Shaping a nanobody against a bacterial response regulatory domain

The target is a response regulatory domain-containing protein from Pseudomonadota. The binding site spans a strand, the helices around it and their connecting loops, mixing nonpolar side chains with charged ones and exposed backbone.

Target sequence: MPIPAFLVEDSAVIRKNLIPTLAELAGVSVIAFAEGQADALEWLRSHDGQWQLVIVDLFLKEGSGLGIIAECKQKRPLAPVVVLTNYATADMRRRCLELGADAFFDKSSQLEEFFSYCEQHFVN

Starting nanobody: DVQLVESGGGSVQAGGSLRLSCAASGKGLRINAFGWFRQAPGKEREGVAAGIASSGSTYYADSVKGRFTVSLDNAENTVYLQMNSLKPEDTALYYCAAKYVPPDYLSHFFAPLYWGQGTQVTVSS

Here is the predicted structure of the unmutated complex.
Amino acid sequence: MPIPAFLVEDSAVIRKNLIPTLAELAGVSVIAFAEGQADALEWLRSHDGQWQLVIVDLFLKEGSGLGIIAECKQKRPLAPVVVLTNYATADMRRRCLELGADAFFDKSSQLEEFFSYCEQHFVN
Amino acid sequence: DVQLVESGGGSVQAGGSLRLSCAASGKGLRINAFGWFRQAPGKEREGVAAGIASSGSTYYADSVKGRFTVSLDNAENTVYLQMNSLKPEDTALYYCAAKYVPPDYLSHFFAPLYWGQGTQVTVSS
Repeated sequence: MPIPAFLVEDSAVIRKNLIPTLAELAGVSVIAFAEGQADALEWLRSHDGQWQLVIVDLFLKEGSGLGIIAECKQKRPLAPVVVLTNYATADMRRRCLELGADAFFDKSSQLEEFFSYCEQHFVN
Repeated sequence: DVQLVESGGGSVQAGGSLRLSCAASGKGLRINAFGWFRQAPGKEREGVAAGIASSGSTYYADSVKGRFTVSLDNAENTVYLQMNSLKPEDTALYYCAAKYVPPDYLSHFFAPLYWGQGTQVTVSS
């Protein structure tokens, strides 16, 4: 069964490519998305229990992916929160680790690793 | 390889206490996040308590708040669940779960969730 995921990504072009590929290659069904932190947190709070994975970009048109990680992990420390971002600096990786992120992938160089991770960790 | 081994389960009268332990092994690995889940017969597995090692954040299910305390001993790489004021409805198979700090997180960052095999807690009225 596909894994219900929430995606935080502000680029429509990226969403248009990423969402079908997640379904095809990783068995992950993106059930909703947001383009910024406030909308993301509102959706996550309103739909608790309906999602099993959060995929988050760190740089958003509104707010920050770091804030989304922090709130998800405060409420569900063991729920999967995966970072997929173009801003894959050492500082960002360290900050995401400290907030409890489960994985961190660079969109420009680690997409195959990202899909492989999703497939392995969300398939029985 | 990574192993989680629970202990401390058993039978206790309602109102009693138990302390579950979860020994985590793995060469040079530090726990990043940890928690306890339980499954009673005929029910789905539910989260009971969890924590993030670096921030100290904790979570408790409403049904156990004020009665249960989750903690991590970094020196012993051991996760604990202190269960006080136990009720018959706490009867379940209790599972430990943990994530480790990935050793090369600056380059290849993923932290899989590992599970123990479970320890039985039975609370009689």

Residues are numbered sequentially along each chain, not by an antibody scheme. All structures and binding outcomes here are computational estimates, and none has been measured. Each trial is compared with the incumbent, the best design so far.

Trial 1 makes the swap A33S in CDR1, which is predicted to destabilize the complex. The binder's Ala33 grazes target Pro77 and Leu78. Serine does the same and also brushes Gly100, while binder Asn32 gains a hydrogen bond to the backbone of target Leu97. These contacts do not explain the loss.

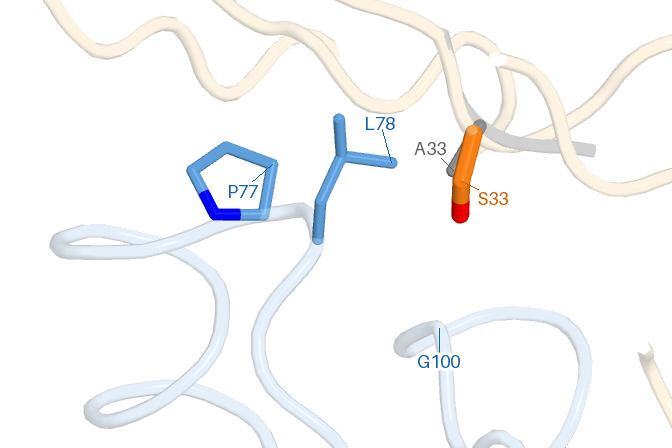
A33S beside target Pro77, Leu78 and Gly100, with the old side chain gray, the new one orange and target residues blue. These views use one predicted model apiece and draw its polar contacts as dashes; the text follows the consensus of the predictions, so the two can differ.

Trial 2, S107G in CDR3, is predicted to be harmful. The backbone of binder Ser107 hydrogen-bonds to target Gln110, but the glycine variant cannot be placed reliably. Glycine keeps its backbone bonding groups, so the trouble may be added flexibility in the loop.

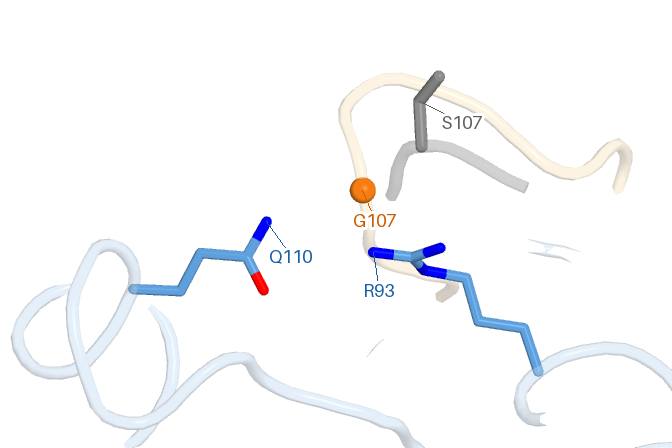
S107G with target Arg93 and Gln110.

In trial 3, L106G is predicted to destabilize the complex. The binder's Leu106, in CDR3, rests against target Ala90 and hydrogen-bonds to Arg93 through its backbone. Glycine only skims Arg93. Binder Ser107 gains a hydrogen bond to target Gln110 and binder His108 meets target Phe105, but these apparently cannot repay the lost leucine.

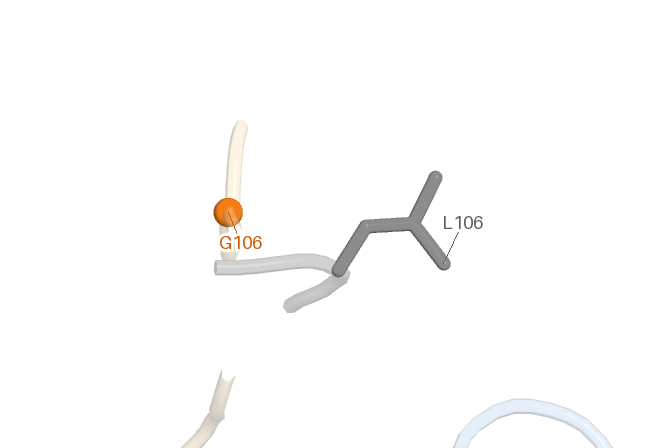
L106G, with the old binder laid onto the new pose and no target residue near enough to draw.

Trial 4 introduces A111E in CDR3 and is predicted to be very harmful. Binder Ala111 lies against target Asp102, and their backbones share a hydrogen bond. The glutamate variant has no trustworthy pose. A longer, negative side chain could both crowd and repel the aspartate.

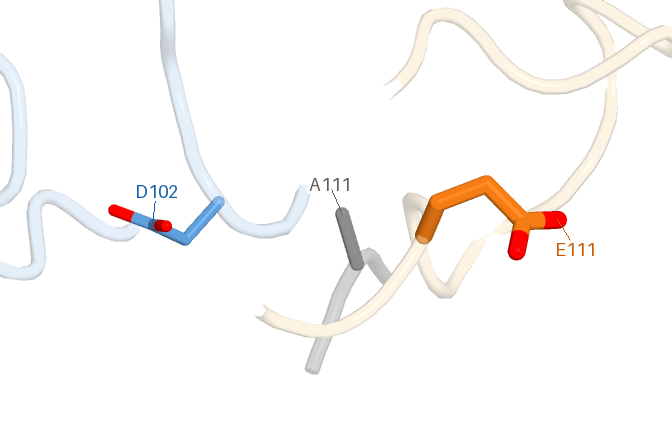
A111E with target Asp102.

Trial 5 tests I52P in CDR2, with strong destabilization predicted. The binder's Ile52 packs against target Lys73 and Pro77, whereas the proline variant finds no dependable placement. Proline restricts the backbone and lacks isoleucine's reach, and either could matter.

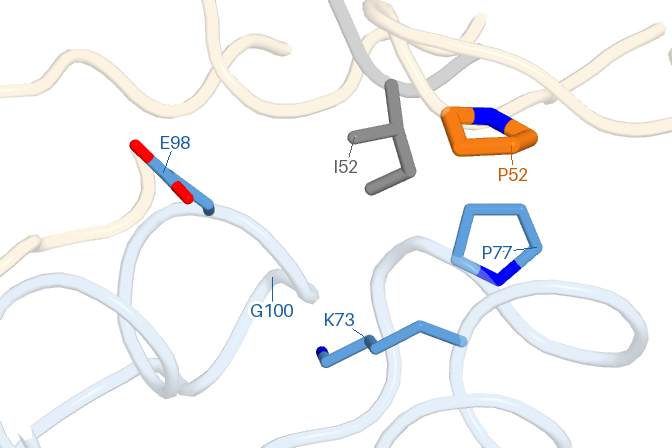
I52P with target Lys73, Pro77, Glu98 and Gly100.

Trial 6, S55T in CDR2, is predicted to stabilize the complex. Serine and threonine at this binder position both touch target Glu98 only lightly, so the contacts offer no explanation. Threonine's branched side chain may steady the loop. This design becomes the incumbent.

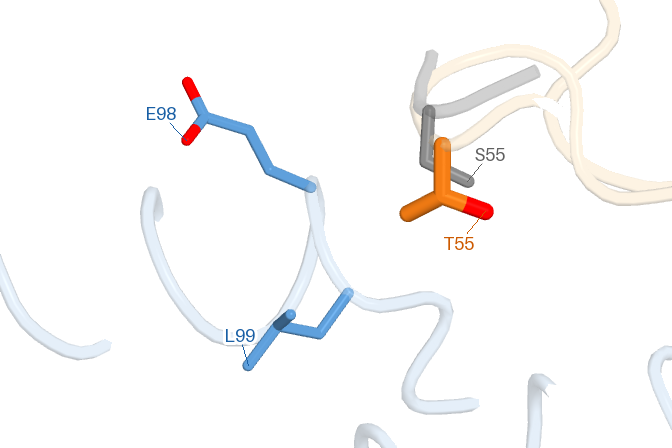
S55T with target Glu98 and Leu99.

In trial 7, I52V is predicted to be very harmful. The binder's isoleucine contacts target Lys73 and Pro77, but the valine variant yields no reliable pose. Valine is also nonpolar and branched, just one carbon smaller, which suggests that the site needs isoleucine's full length.

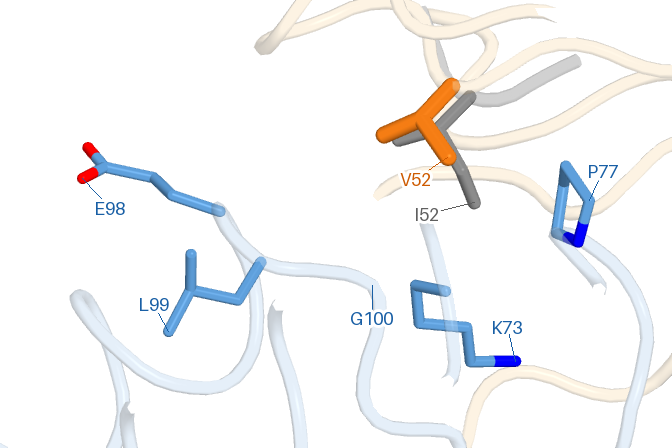
I52V with target Lys73, Pro77, Glu98, Leu99 and Gly100.

Trial 8 pairs Y100F with F110R in CDR3, and together they are predicted to be helpful. Binder position 100 has no lasting target contact with either ring. Binder Phe110 packs against target Tyr117, while arginine reaches both Tyr117 and Phe105. Its long chain and flat, positive tip suit aromatic rings, though neither swap is tested alone and the credit cannot be divided. Both join the incumbent.

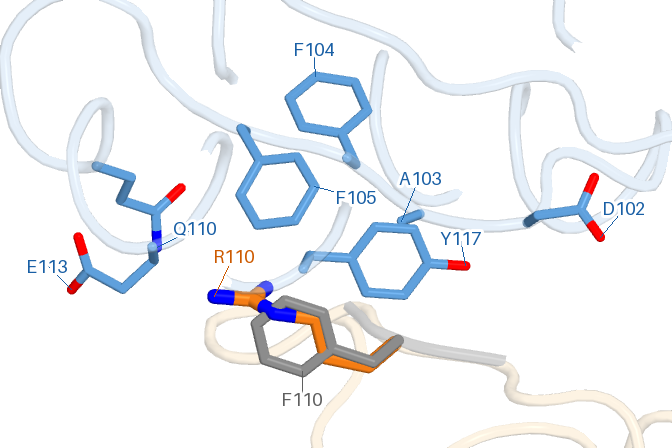
F110R with target Asp102, Ala103, Phe104, Phe105, Gln110, Glu113 and Tyr117.

Trial 9 applies A33S to this incumbent and is predicted to be harmless, leaving it about level. Either binder side chain just grazes target Pro77 and Leu78. The contrast with trial 1 suggests that a peripheral swap's effect depends on the rest of the design. Alanine stays.

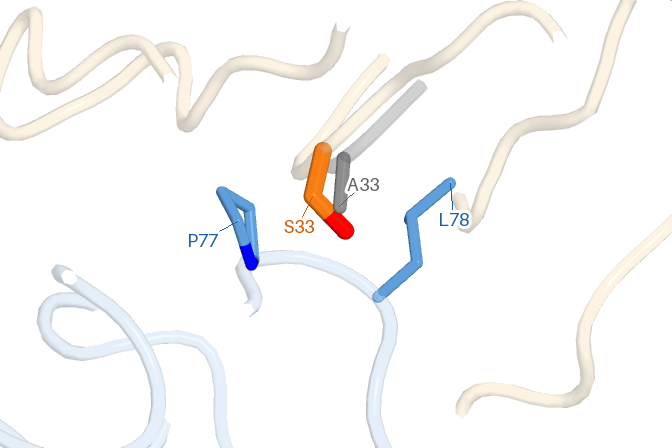
A33S with target Pro77 and Leu78.

Trial 10 repeats S107G, now predicted to destabilize the complex greatly. Binder Ser107 still offers its backbone to target Gln110, and glycine again leaves the pose uncertain. This fits the idea that the loop needs some restraint here.

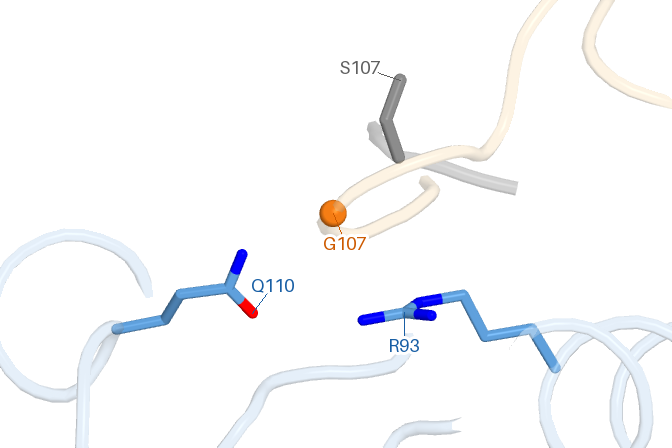
S107G with target Arg93 and Gln110.

For trial 11 the swap is A111R, predicted to be very harmful. In place of binder Ala111's snug fit and backbone bond with target Asp102, no credible pose emerges. Arginine might be expected to attract the aspartate, yet it fares poorly, as glutamate did. Limited room is thus a likelier explanation than charge.

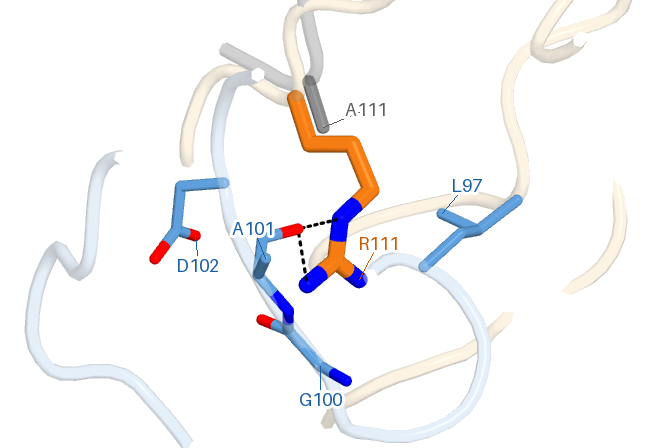
A111R with target Leu97, Gly100, Ala101 and Asp102.

Trial 12 combines I52V with H108P and is predicted to destabilize the complex severely. In the incumbent, binder Ile52 meets target Lys73 and Pro77, while binder His108 in CDR3 has no persistent contact. The variant cannot be positioned with confidence. Because I52V alone carries a large predicted penalty, the proline's effect remains unknown.

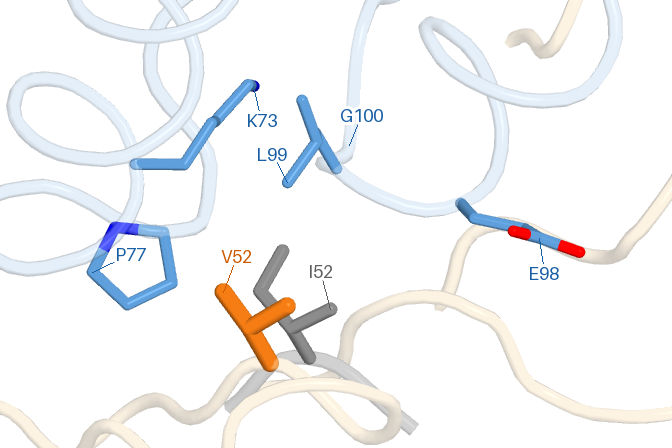
I52V with target Lys73, Pro77, Glu98, Leu99 and Gly100.

Trial 13 returns to L106G, and the predicted harm is large. This time the binder's glycine keeps the backbone bond to target Arg93, but again loses Ala90. Binder Tyr105 and Ser107 gain backbone bonds to Arg93, Tyr105 stops packing against it, and binder Pro102 meets target Leu97. New hydrogen bonds evidently do not replace leucine's packing or its restraint on the loop.

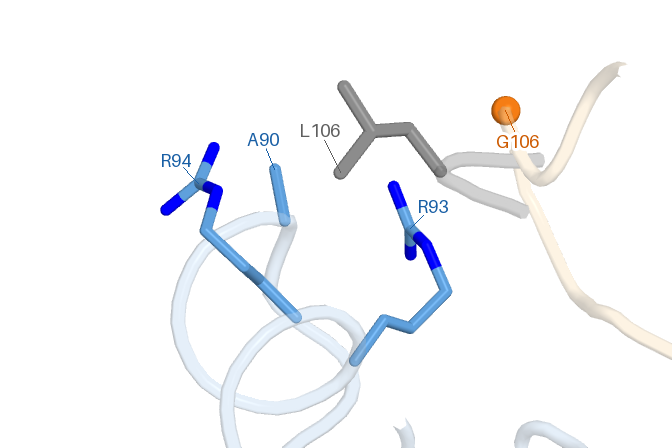
L106G with target Ala90, Arg93 and Arg94.

Trial 14, G51S in CDR2, is predicted to be helpful. Both binder residues make only glancing contact with target Pro77, and binder Ser54 loses its packing against target Glu98, so the contacts do not account for the gain. Serine may stiffen the backbone next to binder Ile52. The swap is carried into the incumbent.

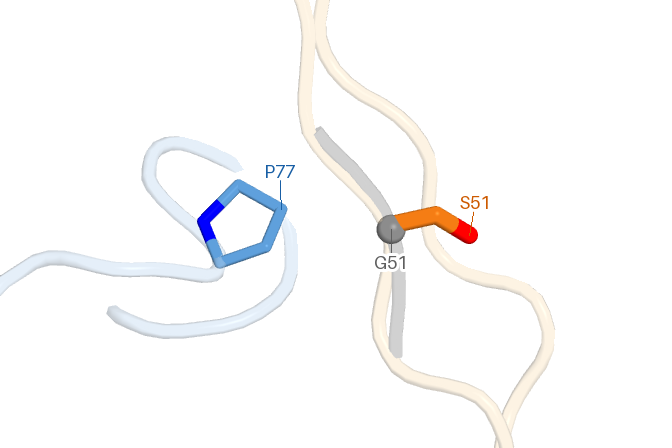
G51S with target Pro77.

Trial 15 joins I52V to S107G, a pair predicted to destabilize the complex strongly. The binder's Val52 keeps target Pro77 but loses Lys73, consistent with a shorter reach. Binder Gly107 gives up the bond to target Gln110 and only brushes Arg93 and Phe104. Binder His108 gains contact with target Gln110 and Glu113, while binder Lys99 loses a bond to the backbone of target Gly100. Each swap is unfavorable alone in earlier designs, so both probably contribute.

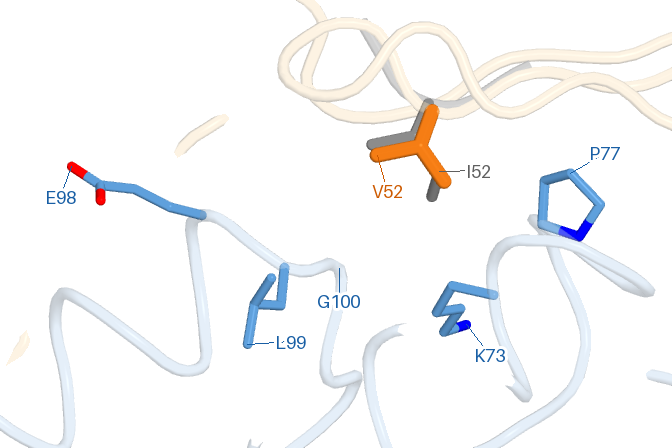
I52V with target Lys73, Pro77, Glu98, Leu99 and Gly100.

In trial 16, A50F in CDR2 is predicted to be harmful. Like the binder's alanine, phenylalanine packs against target Pro77 and Leu78. Binder Ser54 and Tyr59 gain packing with target Glu98 and Leu78, respectively, but binder Ile52 loses target Lys73, and binder Lys99 and Phe109 stop packing against target Asp102. The large ring probably shifts the binder away from these contacts.

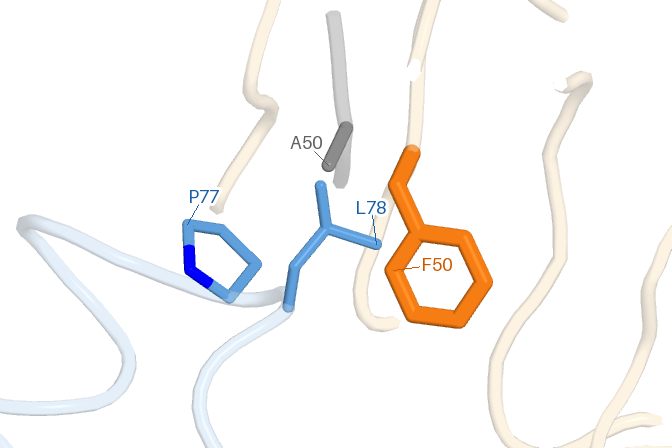
A50F with target Pro77 and Leu78.

The best design overall is that of trial 14, carrying G51S, S55T, Y100F and F110R. It is predicted to form a far more stable complex than the starting nanobody, although its modelled interface is only moderately certain.

Final nanobody: DVQLVESGGGSVQAGGSLRLSCAASGKGLRINAFGWFRQAPGKEREGVAASIASTGSTYYADSVKGRFTVSLDNAENTVYLQMNSLKPEDTALYYCAAKFVPPDYLSHFRAPLYWGQGTQVTVSS

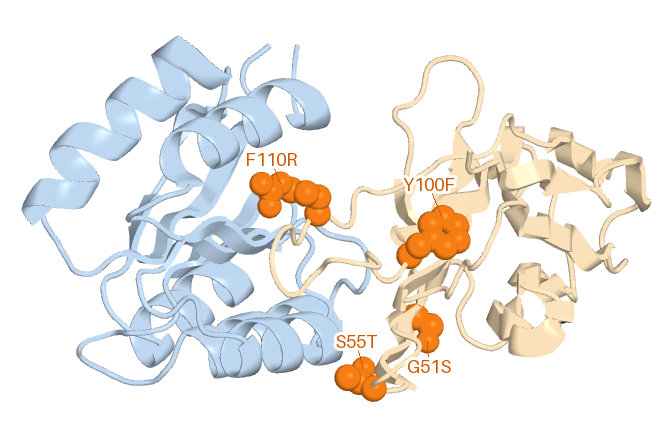
The whole final complex, with the target pale blue, the binder pale orange and side chains that differ from the start as orange spheres.

Against this target, the predictions favor a CDR3 that combines nonpolar packing with backbone hydrogen bonds. In the final model, binder Phe109 lies among target Arg93, Cys96, Leu97 and residues 101 to 104, and the backbones of binder Phe109 and Ala111 bond to those of target Phe104 and Asp102. Binder Tyr105 covers target Arg93, Arg94 and Leu97, and binder Lys99 forms a salt bridge with target Asp102. Of these, only Ala111 is varied, and it appears to need a small side chain. Binder position 106 favors leucine over glycine against target Ala90, and 107 favors serine over glycine. Arginine at binder position 110, adopted alongside Phe100, fits against target Phe105 and Tyr117 and forms a salt bridge with Glu113.

Around target Lys73, Pro77 and Leu78, the predictions favor isoleucine at binder position 52 and a small residue at 50, with serine at 51 and threonine at 55 as possible supports for the loop. They disfavor valine or proline at 52, a bulky ring at 50, glycine at 106 or 107, and long charged side chains at 111, while serine at 33 offers no benefit.